# Side-chain choices for a nanobody against a SnoaL-like protein

The target is a SnoaL-like domain-containing protein from Actinomycetes.

Target sequence: MTAQTRETVQAYHRARFDGDVTAAAAELAGTFTFRSPLIESADTRGHLDGLAAFVGIVTGVDLISELYGETEATLVYDVHTATPVGTQHTAEHFRLRDGKIEAITLIFDATRWHPLMAAVQR

Starting nanobody, numbered sequentially along the chain: EVQLVESGGGLVQPGRSLTLSCAASGFTVSRLFMGWYRQAPGKQRELVAAIYGEDANYADSVKGRFTISRDNAKNSIYLQMNSLRPEDTALYYCAALEFSKFKRYWGQGTQVTVSS

The two are predicted to dock like this:
Amino acid sequence: MTAQTRETVQAYHRARFDGDVTAAAAELAGTFTFRSPLIESADTRGHLDGLAAFVGIVTGVDLISELYGETEATLVYDVHTATPVGTQHTAEHFRLRDGKIEAITLIFDATRWHPLMAAVQR
Amino acid sequence: EVQLVESGGGLVQPGRSLTLSCAASGFTVSRLFMGWYRQAPGKQRELVAAIYGEDANYADSVKGRFTISRDNAKNSIYLQMNSLRPEDTALYYCAALEFSKFKRYWGQGTQVTVSS
């Protein structure tokens, strides 16, 4: 049944954008991995630190679509940021195992993010 | 060693103005995303204003009343708060964000209380 997948993913999404990273972390599996156009992580602790920093620059989120399978989910939403990037149009795919999120893949256009990240590295 | 030190908080009457300052050391403010956050009792910390390069961004609740600025010579950022309201009462924090690793640095906070 998709009900458990829906509950887990909704709890994660709400908790993180409410700024409750501890509650969000409770929905992640011990084997959790993360991938985006900017960052890959097999380290749950590193992912949570990055999430906390990202949510700290978010000014709003507009959920557009949510689709739930038995062991996977996809959310499509706009994230409004307090950066020159402005609004990020985001698709986020979740894979679940035993009612916990095992993998997240973010899909968004990173074009406007790259200059910000490159400038810091220089 | 990265340090952010806020100052300028205090008790003010509604409708008045206050300027917060944040002095940075251990990095150059012109190269980082810098921001002001606030936390009211029982609430999560929220972004108030941010500056990166020449771009500034504001929370809707303060837009038109608050102004963030940067002084590169003093390696500092400021928050000019005008037309203060009781709901602006909070502990205000200066923060820096390094985008390459999404790492945040915080100051200790400065209290702003708006009350008659």

Every structure and binding outcome here comes from computation, and nothing has been measured.

## CDR2 and the middle of CDR3

The first mutant changes Asn57 to Tyr in CDR2, where the asparagine rests against the target's Ala82 and hydrogen bonds to its backbone. This is predicted to boost binding, and it becomes the working design. Tyr57 gives up the hydrogen bond but spans target Ala82 and Thr59, while framework Leu47 loses touch with target Ile57. The ring probably buries enough surface to cover those losses.

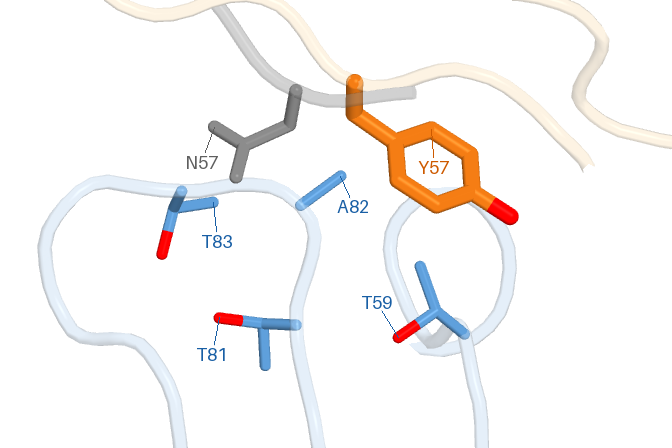
Asn57 to Tyr, with the old side chain in gray, the new one in orange, and target Thr59, Thr81, Ala82 and Thr83 in blue. Each close-up shows one of several predicted models, with close polar atoms joined by dashes; the description keeps to bonds found in a majority of the models.

Next comes Phe102 to Asn in CDR3, replacing a ring that sits against target Phe54, Trp113 and Met117. Predicted binding is sharply diminished, so Phe102 stays. The mutant cannot be placed reliably on the target, but a small polar amide is presumably a poor match for such greasy neighbors.

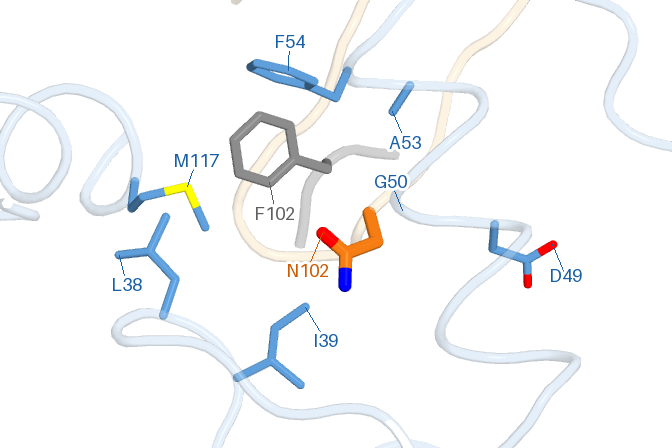
Phe102 to Asn, near target Ile39, Ala53, Phe54 and Met117.

Phe102 to Trp replaces the same ring beside target Phe54, Trp113 and Met117. It is predicted to boost binding greatly and is carried forward. Trp102 touches target Ile39, Ala53, Phe54, Ile57 and Trp113, and the binder's Arg31 and Leu32 now reach target Gln121. The larger indole seems to fill this hydrophobic patch more fully, outweighing a lost hydrogen bond from binder Arg104 to target Ala52.

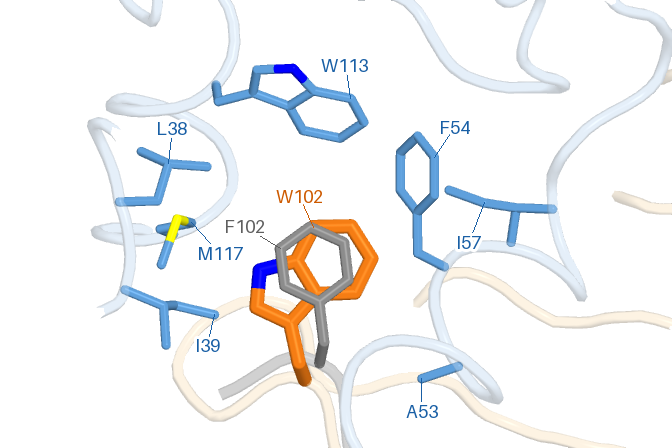
Phe102 to Trp, among target Ile39, Ala53, Phe54, Ile57 and Trp113.

Back in CDR2, Asp55 to Phe and Ala56 to Ile alter residues that have no stable contact with the target. Together they are predicted to boost binding, and both join the working design. Phe55 lies along the target loop of Ala82, Thr83 and Pro84, while binder Phe33 lets go of Ala82 and Arg104 recovers its hydrogen bond. Ile56 remains out of steady contact, so the new ring is the likelier contributor, though neither substitution is tested alone.

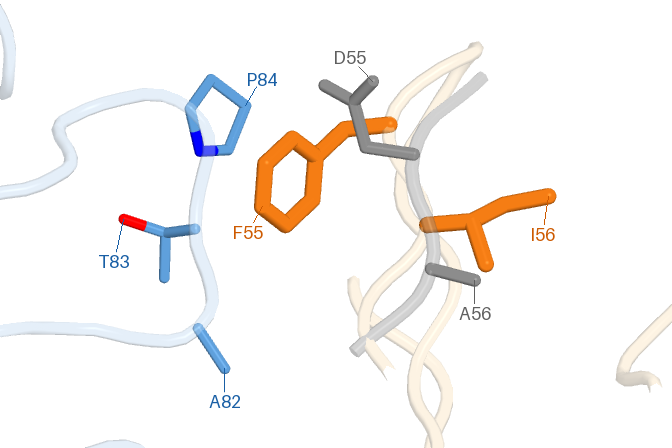
Asp55 to Phe and Ala56 to Ile, beside target Ala82, Thr83 and Pro84.

The following mutant combines Phe55 to Asp, Tyr57 to Asn, Glu98 to Asp and Trp102 to Phe. The CDR2 rings cover the target's Ala82 loop and Thr59, Glu98 grazes its Val120, and Trp102 meets its Ala53, Phe54, Ile57 and Trp113. The set is predicted to diminish binding severely and is dropped. On the target, Asp55 reaches only Pro84, Asn57 only Ala82 and Phe102 only Ile39, while Asp98 still grazes Val120. Undoing the earlier aromatic gains probably explains the fall.

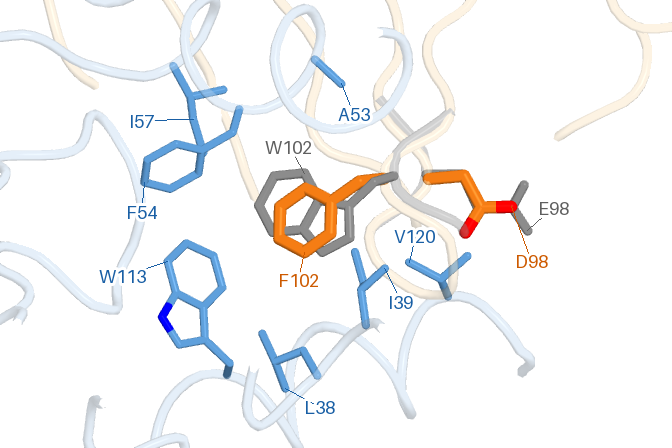
Trp102 to Phe and Glu98 to Asp, with target Ile39, Phe54, Trp113 and Val120.

Tyr52 to Asp and Tyr57 to His both fall in CDR2, where Tyr52 leans on target Pro84 and Leu116, and Tyr57 on target Thr59 and Ala82. The pair diminishes predicted binding, so both tyrosines remain. Asp52 hardly reaches its partners, and His57 keeps only Ala82. A short carboxylate facing proline and leucine looks unfavorable, although the histidine may share the cost.

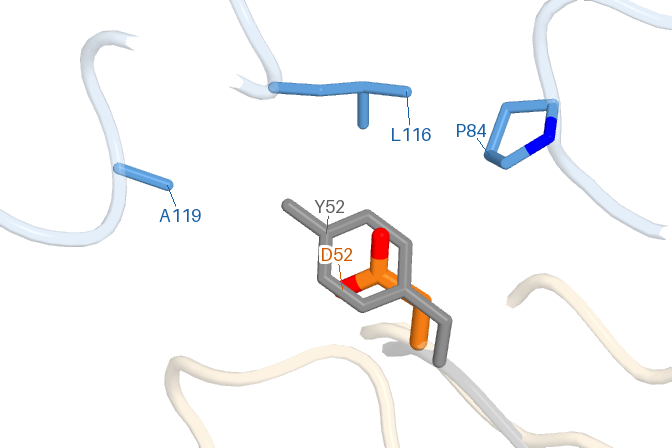
Tyr52 to Asp, near target Pro84, Leu116 and Ala119.

## CDR1 and the flanks of CDR3

Arg104 to Leu replaces a CDR3 residue that touches target Ala53 and hydrogen bonds to the backbone of target Ala52. Predicted binding is essentially unchanged, and the working design keeps its arginine. Leu104 retains the Ala53 contact without the hydrogen bond, suggesting that the bond adds little or that nonpolar contact makes up for it.

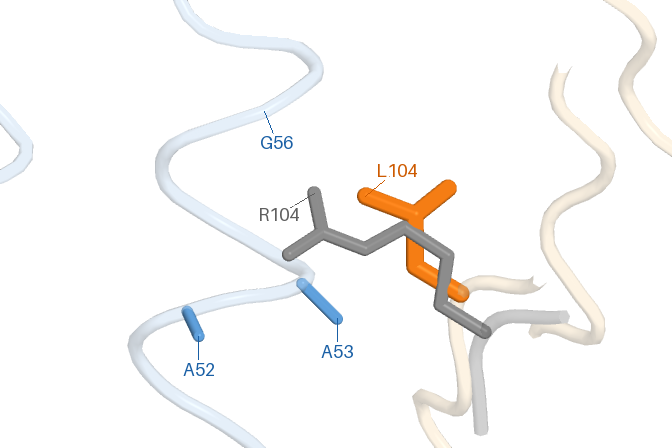
Arg104 to Leu, beside target Ala52, Ala53 and Gly56.

In CDR1, Arg31 to Asp reverses the charge of a residue that lies along target Val120, Gln121 and Arg122 and hydrogen bonds to the target backbone from Ala119 to Gln121. The prediction shows no real change in binding, and Arg31 stays. Asp31 merely brushes Val120. The arginine's contacts are with the very end of the target chain, which may be too mobile and exposed for them to count for much.

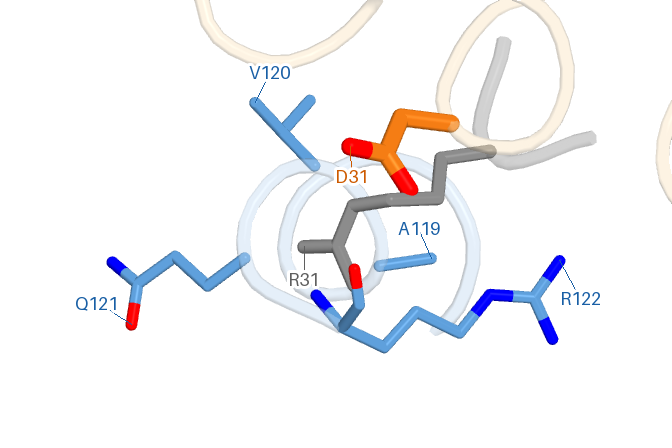
Arg31 to Asp, with target Ala119, Val120, Gln121 and Arg122.

Phe33 to Ile in CDR1 is paired with Tyr52 to Phe. Beforehand, Phe33 contacts target Ile57 and Thr83, and Tyr52 contacts target Pro84 and Leu116. This mutant is predicted to diminish binding steeply and is set aside. Ile33 holds Thr83 but loses Ile57, whereas Phe52 keeps the tyrosine's partners. A poor fit of the beta-branched isoleucine could be responsible, as could the missing hydroxyl, but the contacts do not explain so large a drop.

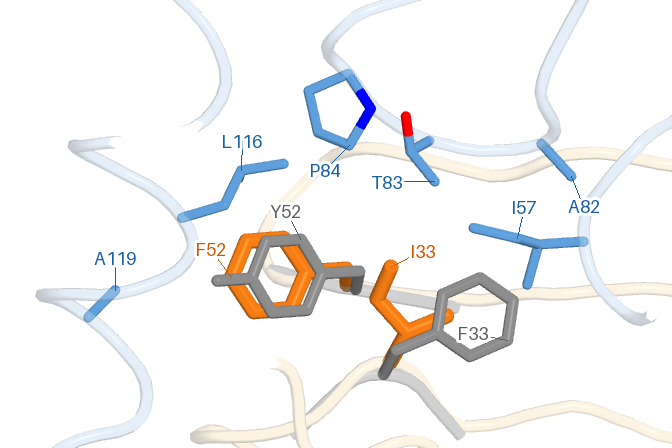
Tyr52 to Phe and Phe33 to Ile, near target Ile57, Thr83, Pro84 and Leu116.

Another mutant brings together Phe33 to Leu, Leu97 to Phe, Glu98 to Asp and Arg104 to Leu. On the target side, Phe33 touches Ile57 and Thr83, Leu97 touches Ile57, Glu98 skims Val120, and Arg104 engages Ala52 and Ala53. The combination is predicted to boost binding and becomes the working design.

Leu33 keeps only Thr83 and Asp98 has no steady partner, but Phe97 bridges target Ala53 and Ile57, and Leu104 covers target Ala53 and Gly56. Trp102 trades target Ile57 for Met117 and Gly50, hydrogen bonding to the glycine's backbone. Better nonpolar coverage of this helical surface is a plausible reason. Since Leu104 alone was neutral, the gain seems to need at least one of the other substitutions.

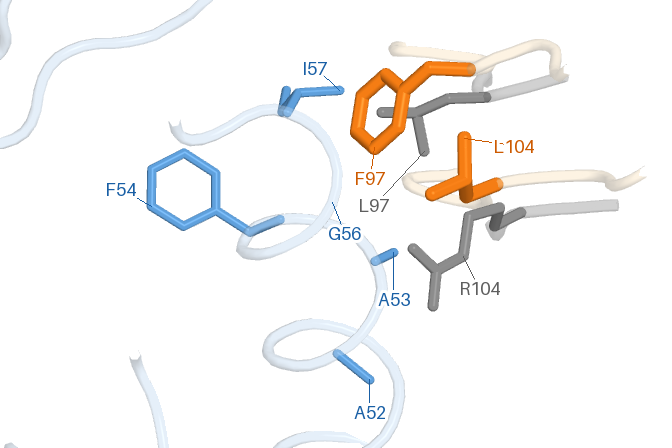
Arg104 to Leu and Leu97 to Phe, against target Ala52, Ala53, Gly56 and Ile57.

## CDR3 and the surrounding rim

Phe97 to His and Ser100 to Asn change the ring on target Ala53 and Ile57 and a serine that only just reaches target Met117. Binding is predicted to diminish, and neither is kept. His97 loses Ala53, while Asn100 contacts target Met117 and Val120 and hydrogen bonds to Gln121. Nearby, Phe99 loses target Thr83 and Met117, and Trp102 loses its hydrogen bond. The gains at the rim apparently fail to repay a looser, more polar center.

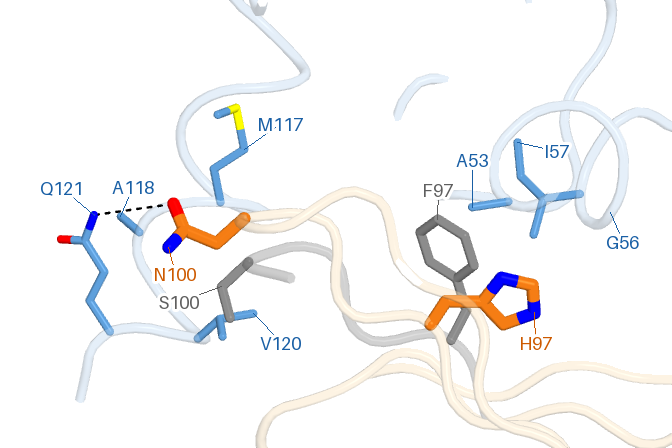
Phe97 to His and Ser100 to Asn, with target Ala53, Ile57, Met117, Val120 and Gln121.

The next set is Tyr52 to Val, Tyr57 to Asn, Phe99 to Ser and Ser100 to Asp. The tyrosines cover target Pro84, Leu116, Thr59 and Ala82, Phe99 nestles among target Thr83, Trp113, Leu116 and Met117, and Ser100 skims that methionine. Predicted binding is greatly diminished, and the working design stands. No dependable bound arrangement emerges. Removing several rings at once probably strips away too much hydrophobic surface, though the individual effects cannot be separated.

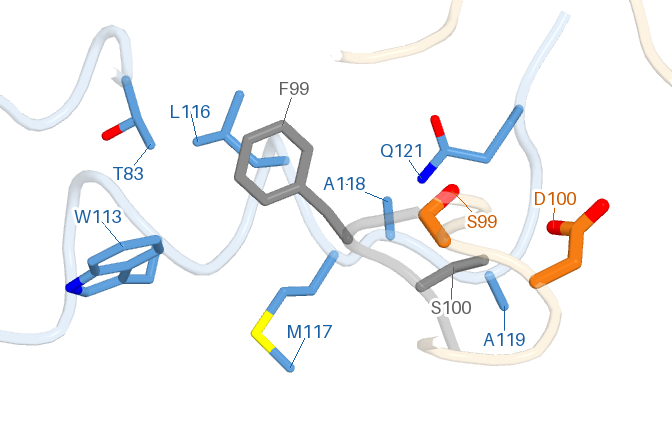
Phe99 to Ser and Ser100 to Asp, laid onto the earlier design's pose, near target Thr83, Trp113, Leu116 and Met117.

Ser30 to Thr, Arg31 to Asp, Tyr57 to His and Leu104 to Met come as a group. Ser30 has no regular target partner, while Arg31 meets the target at Arg122, Tyr57 at Thr59 and Ala82, and Leu104 at Ala53 and Gly56. Predicted binding stays about level, and the group is not adopted. His57 and Met104 preserve their predecessors' contacts, Thr30 stays free, and Asp31 grazes the target's tail. These positions seem tolerant when the same packing is maintained.

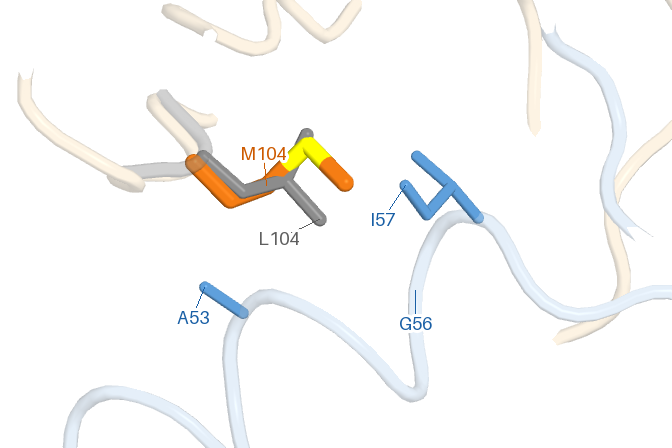
Leu104 to Met, beside target Ala53, Gly56 and Ile57.

A further mutant carries Tyr52 to Phe, Phe55 to Trp, Ser100 to Thr and Trp102 to Ala. Tyr52 and Phe55 cover the target's Ala82 loop and Leu116, Ser100 brushes its Met117, and Trp102 sits against its Gly50, Phe54, Trp113 and Met117. These substitutions are predicted to diminish binding and are discarded. The new CDR2 rings keep the same partners and Thr100 meets target Met117 and Val120, but Ala102 only skims target Asp49, Gly50 and Ala53. Losing the indole is the likeliest cost, perhaps cushioned by contacts elsewhere.

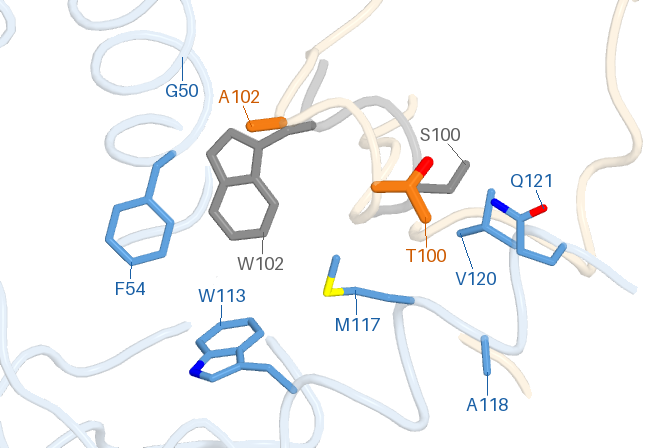
Trp102 to Ala and Ser100 to Thr, with target Gly50, Phe54, Trp113, Met117 and Val120.

Phe99 to Thr, on its own, replaces the ring lying among target Thr83, Trp113, Leu116 and Met117. The predicted effect is to diminish binding, so Phe99 is retained. Thr99 still touches Leu116 and Met117 and adds a hydrogen bond to the leucine's backbone, but it no longer reaches Thr83 or Trp113. The bond appears to be worth less than a ring spanning the target's loop and helix.

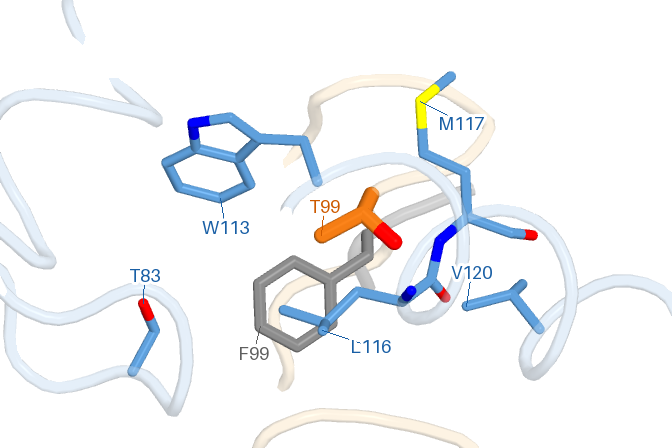
Phe99 to Thr, among target Thr83, Trp113, Leu116 and Met117.

Arg31 to Asp is tried alone again, now in a working design where the arginine touches only target Arg122. Predicted binding hardly moves, and the substitution is not taken up. Asp31 has no lasting target contact, which again suggests that this edge contributes little.

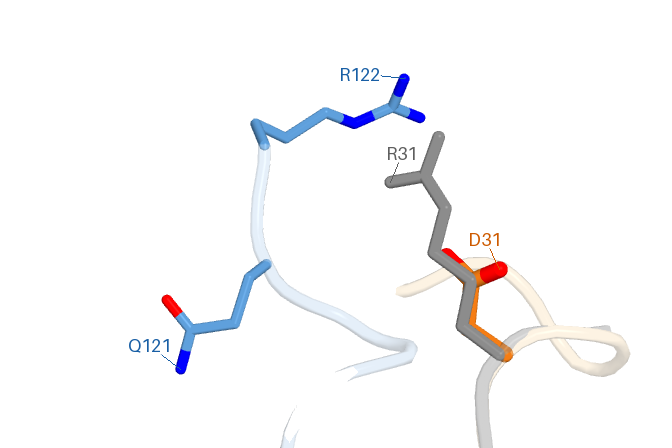
Arg31 to Asp, near target Gln121 and Arg122.

Arg31 to Tyr and Ser100 to Lys alter that contact with target Arg122 and the serine's light touch on target Met117. Binding is predicted to remain much the same, so the working design is unchanged. Tyr31 rests on target Gln121 and Arg122, while Lys100 only grazes Met117. A ring at the target's chain end probably finds little hydrophobic surface to bury.

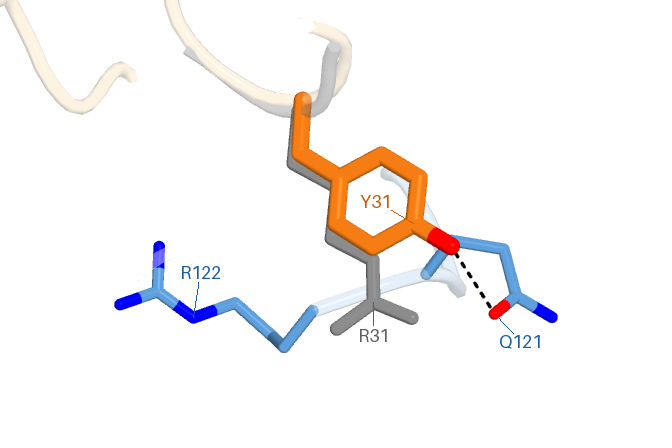
Arg31 to Tyr, beside target Gln121 and Arg122.

## The interface as a whole

The best design overall carries Phe33 to Leu, Asp55 to Phe, Ala56 to Ile, Asn57 to Tyr, Leu97 to Phe, Glu98 to Asp, Phe102 to Trp and Arg104 to Leu. Together these are predicted to boost binding greatly over the starting nanobody, with a confidently modelled interface.

Its sequence: EVQLVESGGGLVQPGRSLTLSCAASGFTVSRLLMGWYRQAPGKQRELVAAIYGEFIYYADSVKGRFTISRDNAKNSIYLQMNSLRPEDTALYYCAAFDFSKWKLYWGQGTQVTVSS

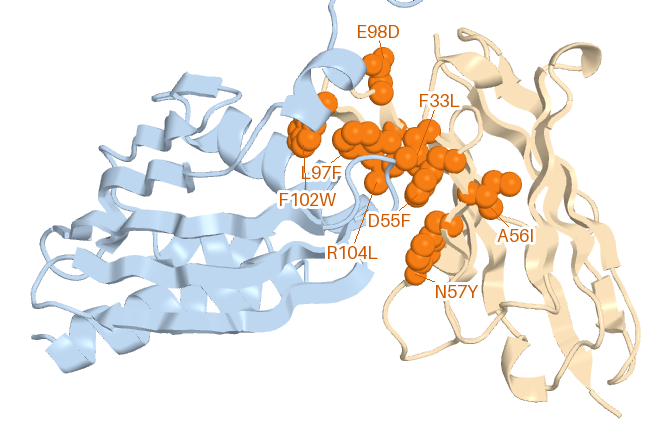
The final complex, with the target in pale blue, the binder in pale orange, and side chains that differ from the start as orange spheres.

The predictions favor broad aromatic coverage of the target's helices and neighboring loop. In CDR3, that means tryptophan at 102 against target Phe54 and Trp113, and phenylalanine at 99 between target Thr83 and the Leu116 helix. Both are supported by single substitutions. Phenylalanine at 97, over target Ala53 and Ile57, is supported only in combinations.

In CDR2, the favored residues are tyrosine at 57 and, on evidence from combined substitutions, tyrosine at 52 and phenylalanine at 55, all around the target's Ala82 to Pro84 loop. Framework Tyr37 and Gln44 hydrogen bond to the target backbone at Gly56 and Asp18, respectively, but their importance is untested.

Binder position 31 tolerates either charge or a ring, and 104 accepts arginine, leucine or methionine. Position 33 needs care, since leucine appears in a favored combination and isoleucine in a strongly disfavored one. Above all, the predictions argue against small or polar replacements for the central rings, even when the mutant gains a hydrogen bond.